# Designing a nanobody against an Oerskovia ImmA/IrrE family metallo-endopeptidase

Target, the Oerskovia metallo-endopeptidase: MYDLIEHAESLGLGVQFDDLGARHAHIRDDDVVVINDARSYLLQRAALAHECGHRAHRHVHAVGARETRQEWQADEYAANLLFGPGEYARAEGMYGPDIALLARELGVPARLVLAWRRAWSANLSRALLN

Starting nanobody, numbered sequentially along its chain: QVQLQESGGGLVQAGGSLRLSCTVSGRIYSNSATGWFRQAAGKGREFVAAMIWSDGTPYHTDSVKGRFTISKDSAKNTMYLQMNSLKPEDTAVYYCAHVTSGYSTRITESSFNWGQGTQVTVSS

Here is the predicted structure of the unmutated complex.
């Protein structure tokens, strides 16, 4: 957690923890991310990494297709932040391509394993065809 | 790191066919792809076709669609490019290339492992 808080601070985010009920996280107007500490440690890390993704991309409030794209970008950022260099490829080589097993062994929600795979495929298509 | 062994190039008449092969030595991850780029004399390297190993999703550049077909034999770790209806403008060195999701989801030219290339020459 400490390294992730340092990363958030490098993006100009403050980090606080509180019970947010059903919400995973909330960004305040003063650039403080509040992480729901009623969630598991795994979910708290994923939520903070996701909000770092929104900040790094300079996302603003959006709806519809733009919101969907912003969420994909934030999840891709979070996966790249939480996985160390080569960590995904080594995990897949060791444990196979099963999403649930990879998520457990990588210590992230399955959503971030899926985000990594989706983003890689999309970026491959873009790199090859553009 | 993987190593790429290419074969199947040569000289052919316009309208003819060739099949390129690329055998991948080393670990092939399901989240990876193999394919071909080509470089004609005096030009930059351009994408031709590629396929994802896990689900067989193919990609073809527009100029080869309908003429070139990419396929794989997973048991042999080999990717094939069937090249039909060849034209003189298809003349180039064809490079096998392999990419896996390693350090990030971003893909740049340095993300690829490259073969040594094989010459394809299409005469009129």

All structures and binding outcomes here are computer predictions, not measurements.

## 1. S101→W, F112→H

In the binder's CDR3 loop, S101 hydrogen-bonds to target W116 and lies against W116 and W120, while F112 touches target L128. For the S101→W, F112→H variant, we'd expect binding to be much weaker than the starting design's. No reliable bound structure emerges. Tryptophan may crowd the target's two rings, or histidine may suit leucine poorly.

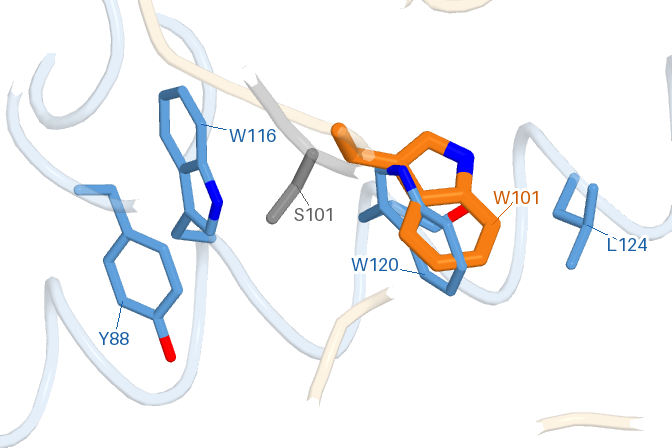
S101→W laid onto the earlier design's pose, with the old side chain gray, the new one orange, and target Y88, W116, W120 and L124 blue. In every panel, a dashed line is a polar contact in that particular model; the text follows the consensus of the predictions, so the two can differ.

## 2. A50→P, Y103→W, R106→K

A50 in CDR2 grazes target L128. In CDR3, Y103 rests on target P85, and R106 sits near the like-charged target R126. If we introduce these three changes, we predict much looser binding. The binder cannot be placed with confidence; one possibility is that proline distorts the strand supporting CDR2.

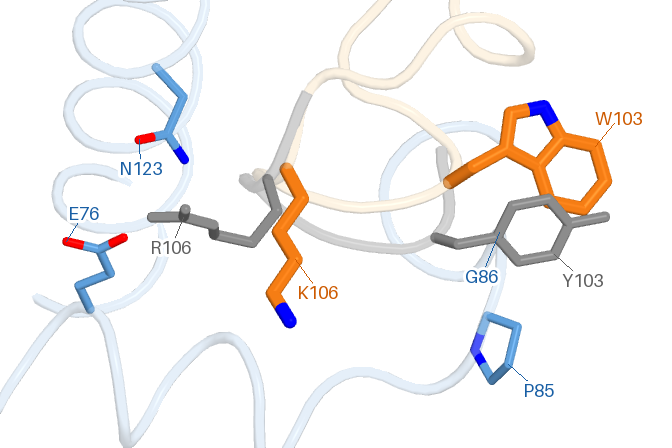
Y103→W and R106→K with target E76, P85, G86 and N123.

## 3. I52→T, T105→S, F112→E

I52 in CDR2 touches target L124, and F112 touches target L128. T105 in CDR3 hydrogen-bonds to target E76 and N80 while nestling against W116, A119 and W120. Predicted affinity for this variant is severely compromised. The complex is uncertain, but serine lacks threonine's methyl group and glutamate brings charge toward a leucine, so either could cost nonpolar contact.

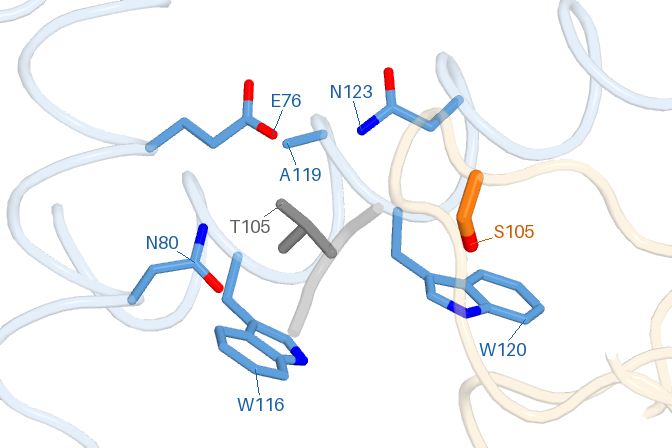
T105→S laid onto the earlier design's pose, near target E76, N80, W116 and A119.

## 4. S32→F, T100→I, S101→R

S32 in CDR1 and T100 in CDR3 only brush target W120, while S101 hydrogen-bonds to target W116. On this prediction, enlarging all three would make binding much weaker. No dependable arrangement is found, perhaps because space around the target's tryptophans is limited.

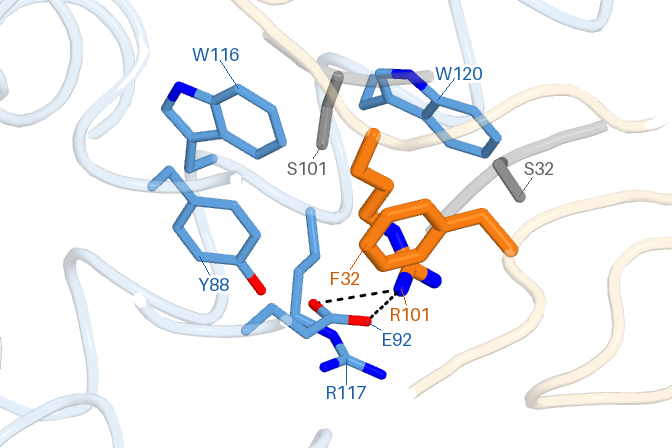
S101→R and S32→F with target Y88, E92, W116, R117 and W120.

## 5. S101→N, G102→Y, S104→G

Within CDR3, S101 contacts both target tryptophans, G102 shares a backbone hydrogen bond with target G86, and S104 skims target N80, W116 and W120. For this variant, we'd expect binding to be stronger than the starting design's, and it becomes the running best.

Y102 keeps the backbone bond and adds contact with target P85 and G86, a plausible gain because aromatic rings sit well against proline. N101 touches target W120 without the W116 bond. In CDR1, N31 gains hydrogen bonds to target E92 and W120, while R27 leaves target G93. No single change can take the credit.

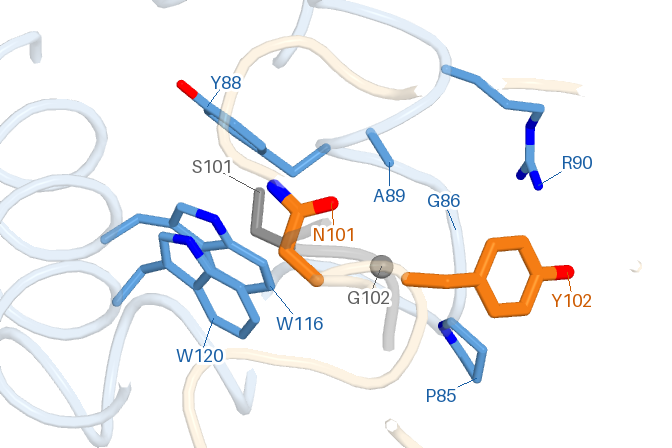
S101→N and G102→Y with target P85, G86, W116 and W120.

## 6. G104→F, T105→L

Binder G104 lies lightly against target N80, W116 and W120, beside T105 and its bonds to target E76 and N80. With both changes, the model anticipates much looser binding. It settles on no clear complex. Both side chains may be too large here, and leucine has no hydroxyl for those bonds.

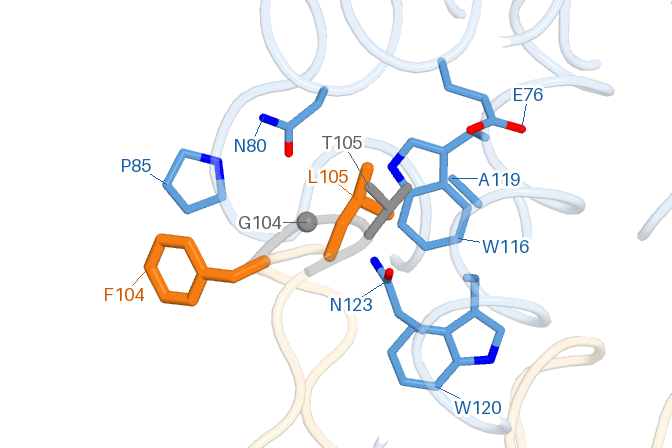
T105→L and G104→F with target E76, N80, W116 and W120.

## 7. S30→N, T100→S

S30 in CDR1 hydrogen-bonds to target E92, and binder T100 scarcely reaches target W120. Predicted affinity for this pair is improved, so both join the running best. N30 now rests against target E92 without the bond, and S100 remains marginal. Binder Y103 and F112 pick up target P85 and L128 respectively, while V99 loses target L124. The benefit may come indirectly, from CDR3 settling differently.

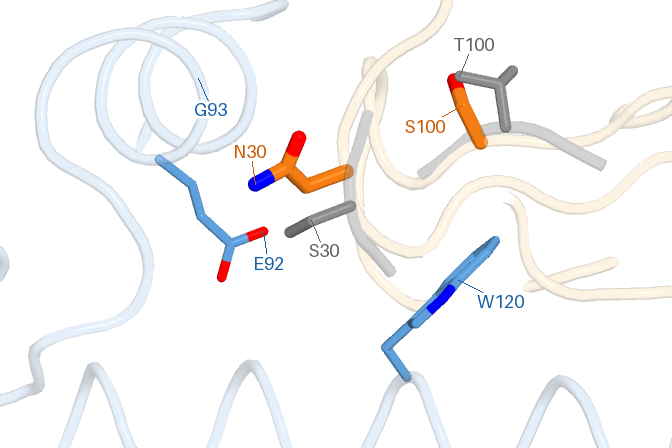
S30→N and T100→S with target E92, G93 and W120.

## 8. Y59→F, N101→L

Y59 in CDR2 covers target S125, L128 and L129, and binder N101 meets target W116 and W120. On this prediction, the two changes would make binding much weaker. F59 trades target L129 for L124, and L101 adds target Y88, but binder N31 loses both hydrogen bonds. The contacts do not clearly explain so large a drop.

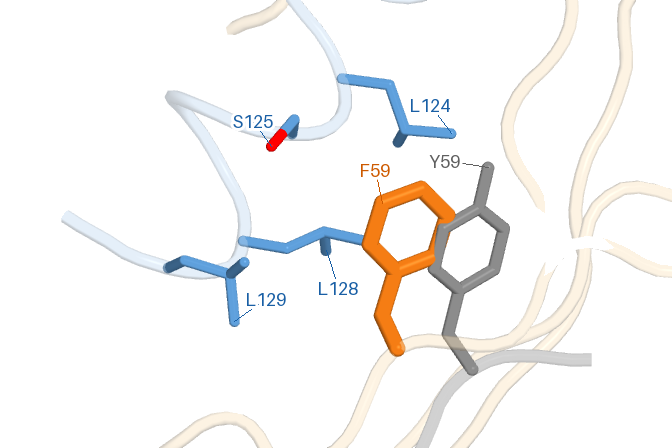
Y59→F with target L124, S125, L128 and L129.

## 9. S100→M, T105→H

Binder S100 grazes target W120, while T105 bridges the target's polar E76 and N80 and its nonpolar W116, A119 and W120. For this variant, we'd expect binding to be far weaker than the running best's. Its placement is unresolved. Histidine may not fit threonine's niche, and methionine could add crowding.

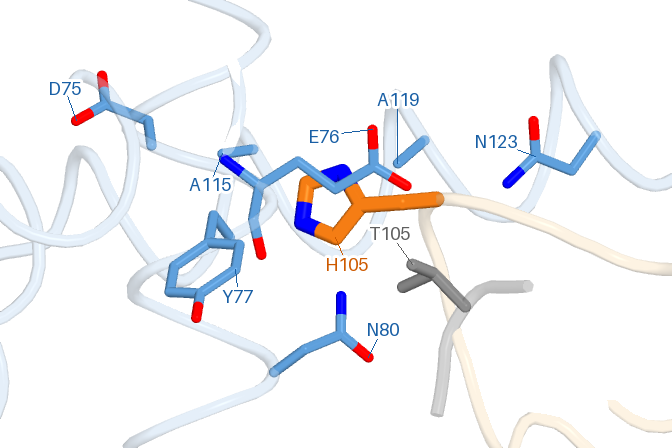
T105→H laid onto the earlier design's pose, near target E76, N80, A119 and N123.

## 10. Y103→E, I107→L

In CDR3, Y103 touches target P85, and I107 sits among target W120, N123, L124 and A127. If we introduce both changes, we predict much looser binding. E103 finds no lasting partner. L107 keeps the same neighbours, but binder I52 and F112 lose their leucine contacts. Removing the ring from target P85 may matter, as may the altered branching at binder position 107.

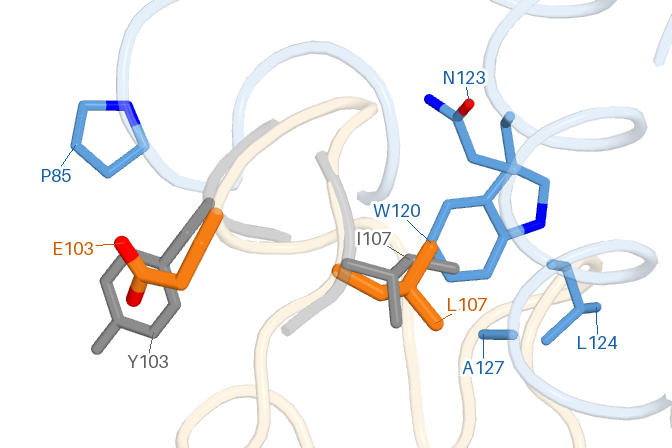
I107→L and Y103→E with target P85, W120, N123, L124 and A127.

## 11. N30→H, I107→P

Binder N30 touches target E92, and I107 lies along the target helix from W120 to A127. Modelled affinity for this pair is compromised. H30 adds target P97 and P107 retains the helix contacts, but binder I52 and Y103 lose theirs, and R106 nears target R126. Proline may reshape the loop, bringing those positive charges together.

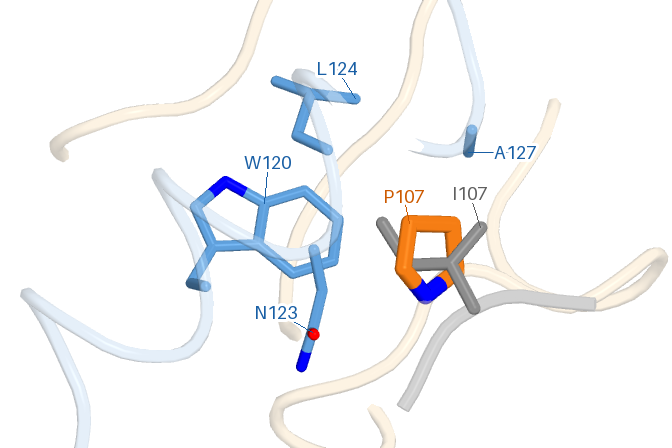
I107→P with target W120, N123, L124 and A127.

## 12. V99→S, S100→H

In CDR3, V99 leans on target W120, which S100 only brushes. On this prediction, the changes would make binding much weaker. No trustworthy structure results. Serine may give up useful nonpolar contact, and histidine may be too bulky at position 100.

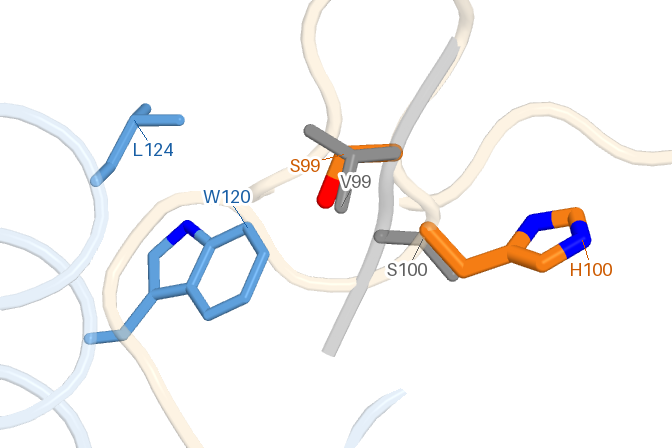
V99→S and S100→H laid onto the earlier design's pose, near target W120 and L124.

## 13. V99→I, T105→G

Binder V99 contacts target W120, while T105 hydrogen-bonds to target E76, N80 and, through its backbone, N123. For this variant, we'd expect binding to be far weaker than the running best's. I99 shifts to target L124, and G105 keeps only the backbone bond to target N123. Losing threonine's polar and nonpolar contacts together is the likeliest cause.

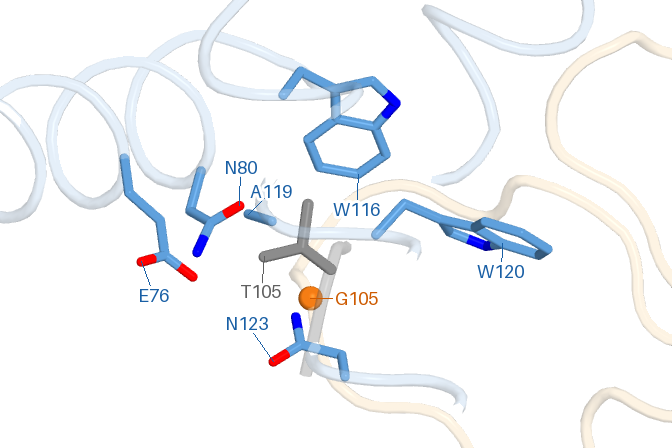
T105→G with target E76, N80, W116, A119, W120 and N123.

## 14. Y102→K, T105→V, R106→Y

Binder Y102 covers target P85 and G86, T105 bonds to target E76 and N80, and R106 skims target N123. With all three changes, the model anticipates much looser binding. K102 retains only its backbone bond, and Y106 reaches target E76 and N80. V105 preserves threonine's packing and backbone bonds but loses the side-chain bonds. This suggests the hydroxyl matters, although the missing ring at 102 could also contribute.

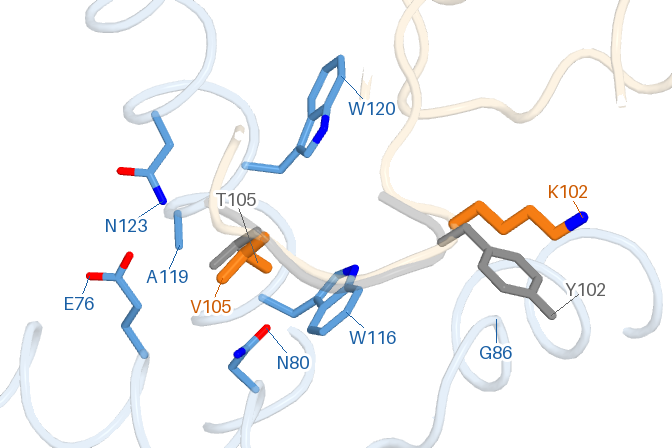
T105→V and Y102→K with target E76, N80, G86 and W116.

## 15. I107→P, F112→L

Binder I107 lies against target W120, N123, L124 and A127, and F112 meets target L128 on the same helix. Predicted affinity for this pair is severely compromised. No convincing complex forms in the model. Proline still allowed one in variant 11, so suspicion falls on the lost phenylalanine ring, alone or in combination.

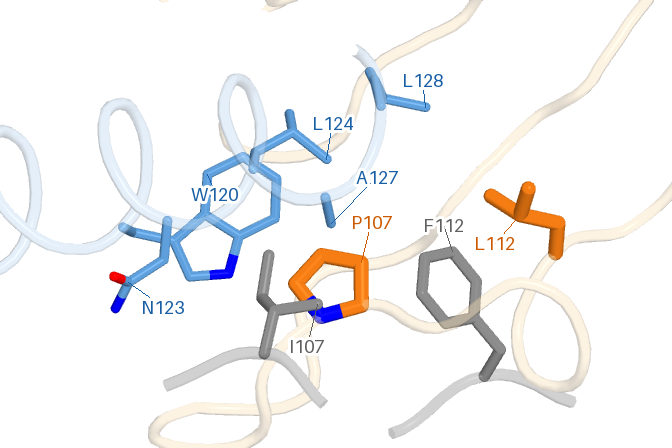
I107→P and F112→L with target W120, L124, A127 and L128.

## 16. N31→L, I52→T

N31 in CDR1 hydrogen-bonds to target E92 and, through its backbone, W120. I52 in CDR2 touches target L124. On this prediction, the changes would make binding stronger, and both join the running best. L31 lies against target R117 and W120. T52 barely reaches target L124, which binder Y59 now contacts. Covering the tryptophan and arginine's aliphatic stem may outweigh the lost bonds, though neither change is tested alone.

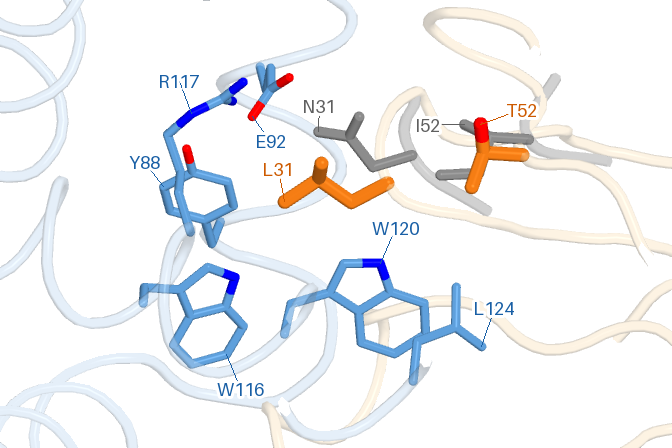
N31→L and I52→T with target E92, R117, W120 and L124.

## What this target wants from a binder

Variant 16 is the overall best, with much stronger predicted binding than the start. It carries S30→N, N31→L, I52→T, T100→S, S101→N, G102→Y and S104→G.

Final sequence: QVQLQESGGGLVQAGGSLRLSCTVSGRIYNLSATGWFRQAAGKGREFVAAMTWSDGTPYHTDSVKGRFTISKDSAKNTMYLQMNSLKPEDTAVYYCAHVSNYYGTRITESSFNWGQGTQVTVSS

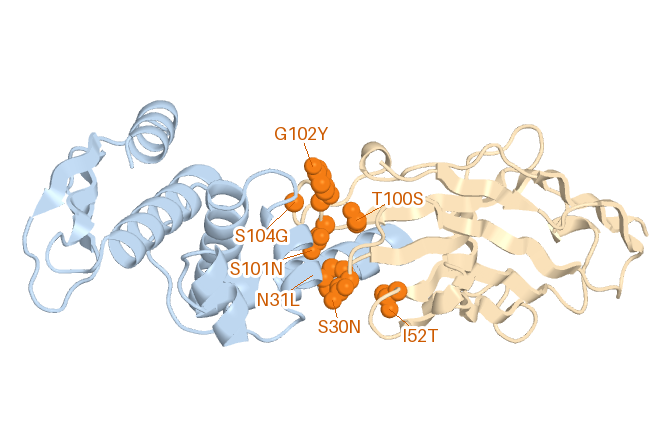
The whole final complex, with the target pale blue, the binder pale orange, and side chains that differ from the start as orange spheres.

Because every variant combines changes, preferences at single positions are inferences. The predictions favor threonine at binder position 105, offering a hydroxyl to target E76 and N80 and a compact nonpolar surface to W116 and A119. They also favor tyrosines at 102 and 103 against target P85.

Along the target helix from R117 to L129, the favored binder side chains are hydrophobic or aromatic: L31, V99 and I107 around target W120, and Y59, F112 and framework F37 and F47 around target L128. Small residues suit binder positions 100 and 104, and a modest polar one suits 101.

The predictions argue against replacing binder T105, I107 or F112, adding bulk at 100, 101 or 104, and exchanging the rings at 102 and 103 for charged side chains.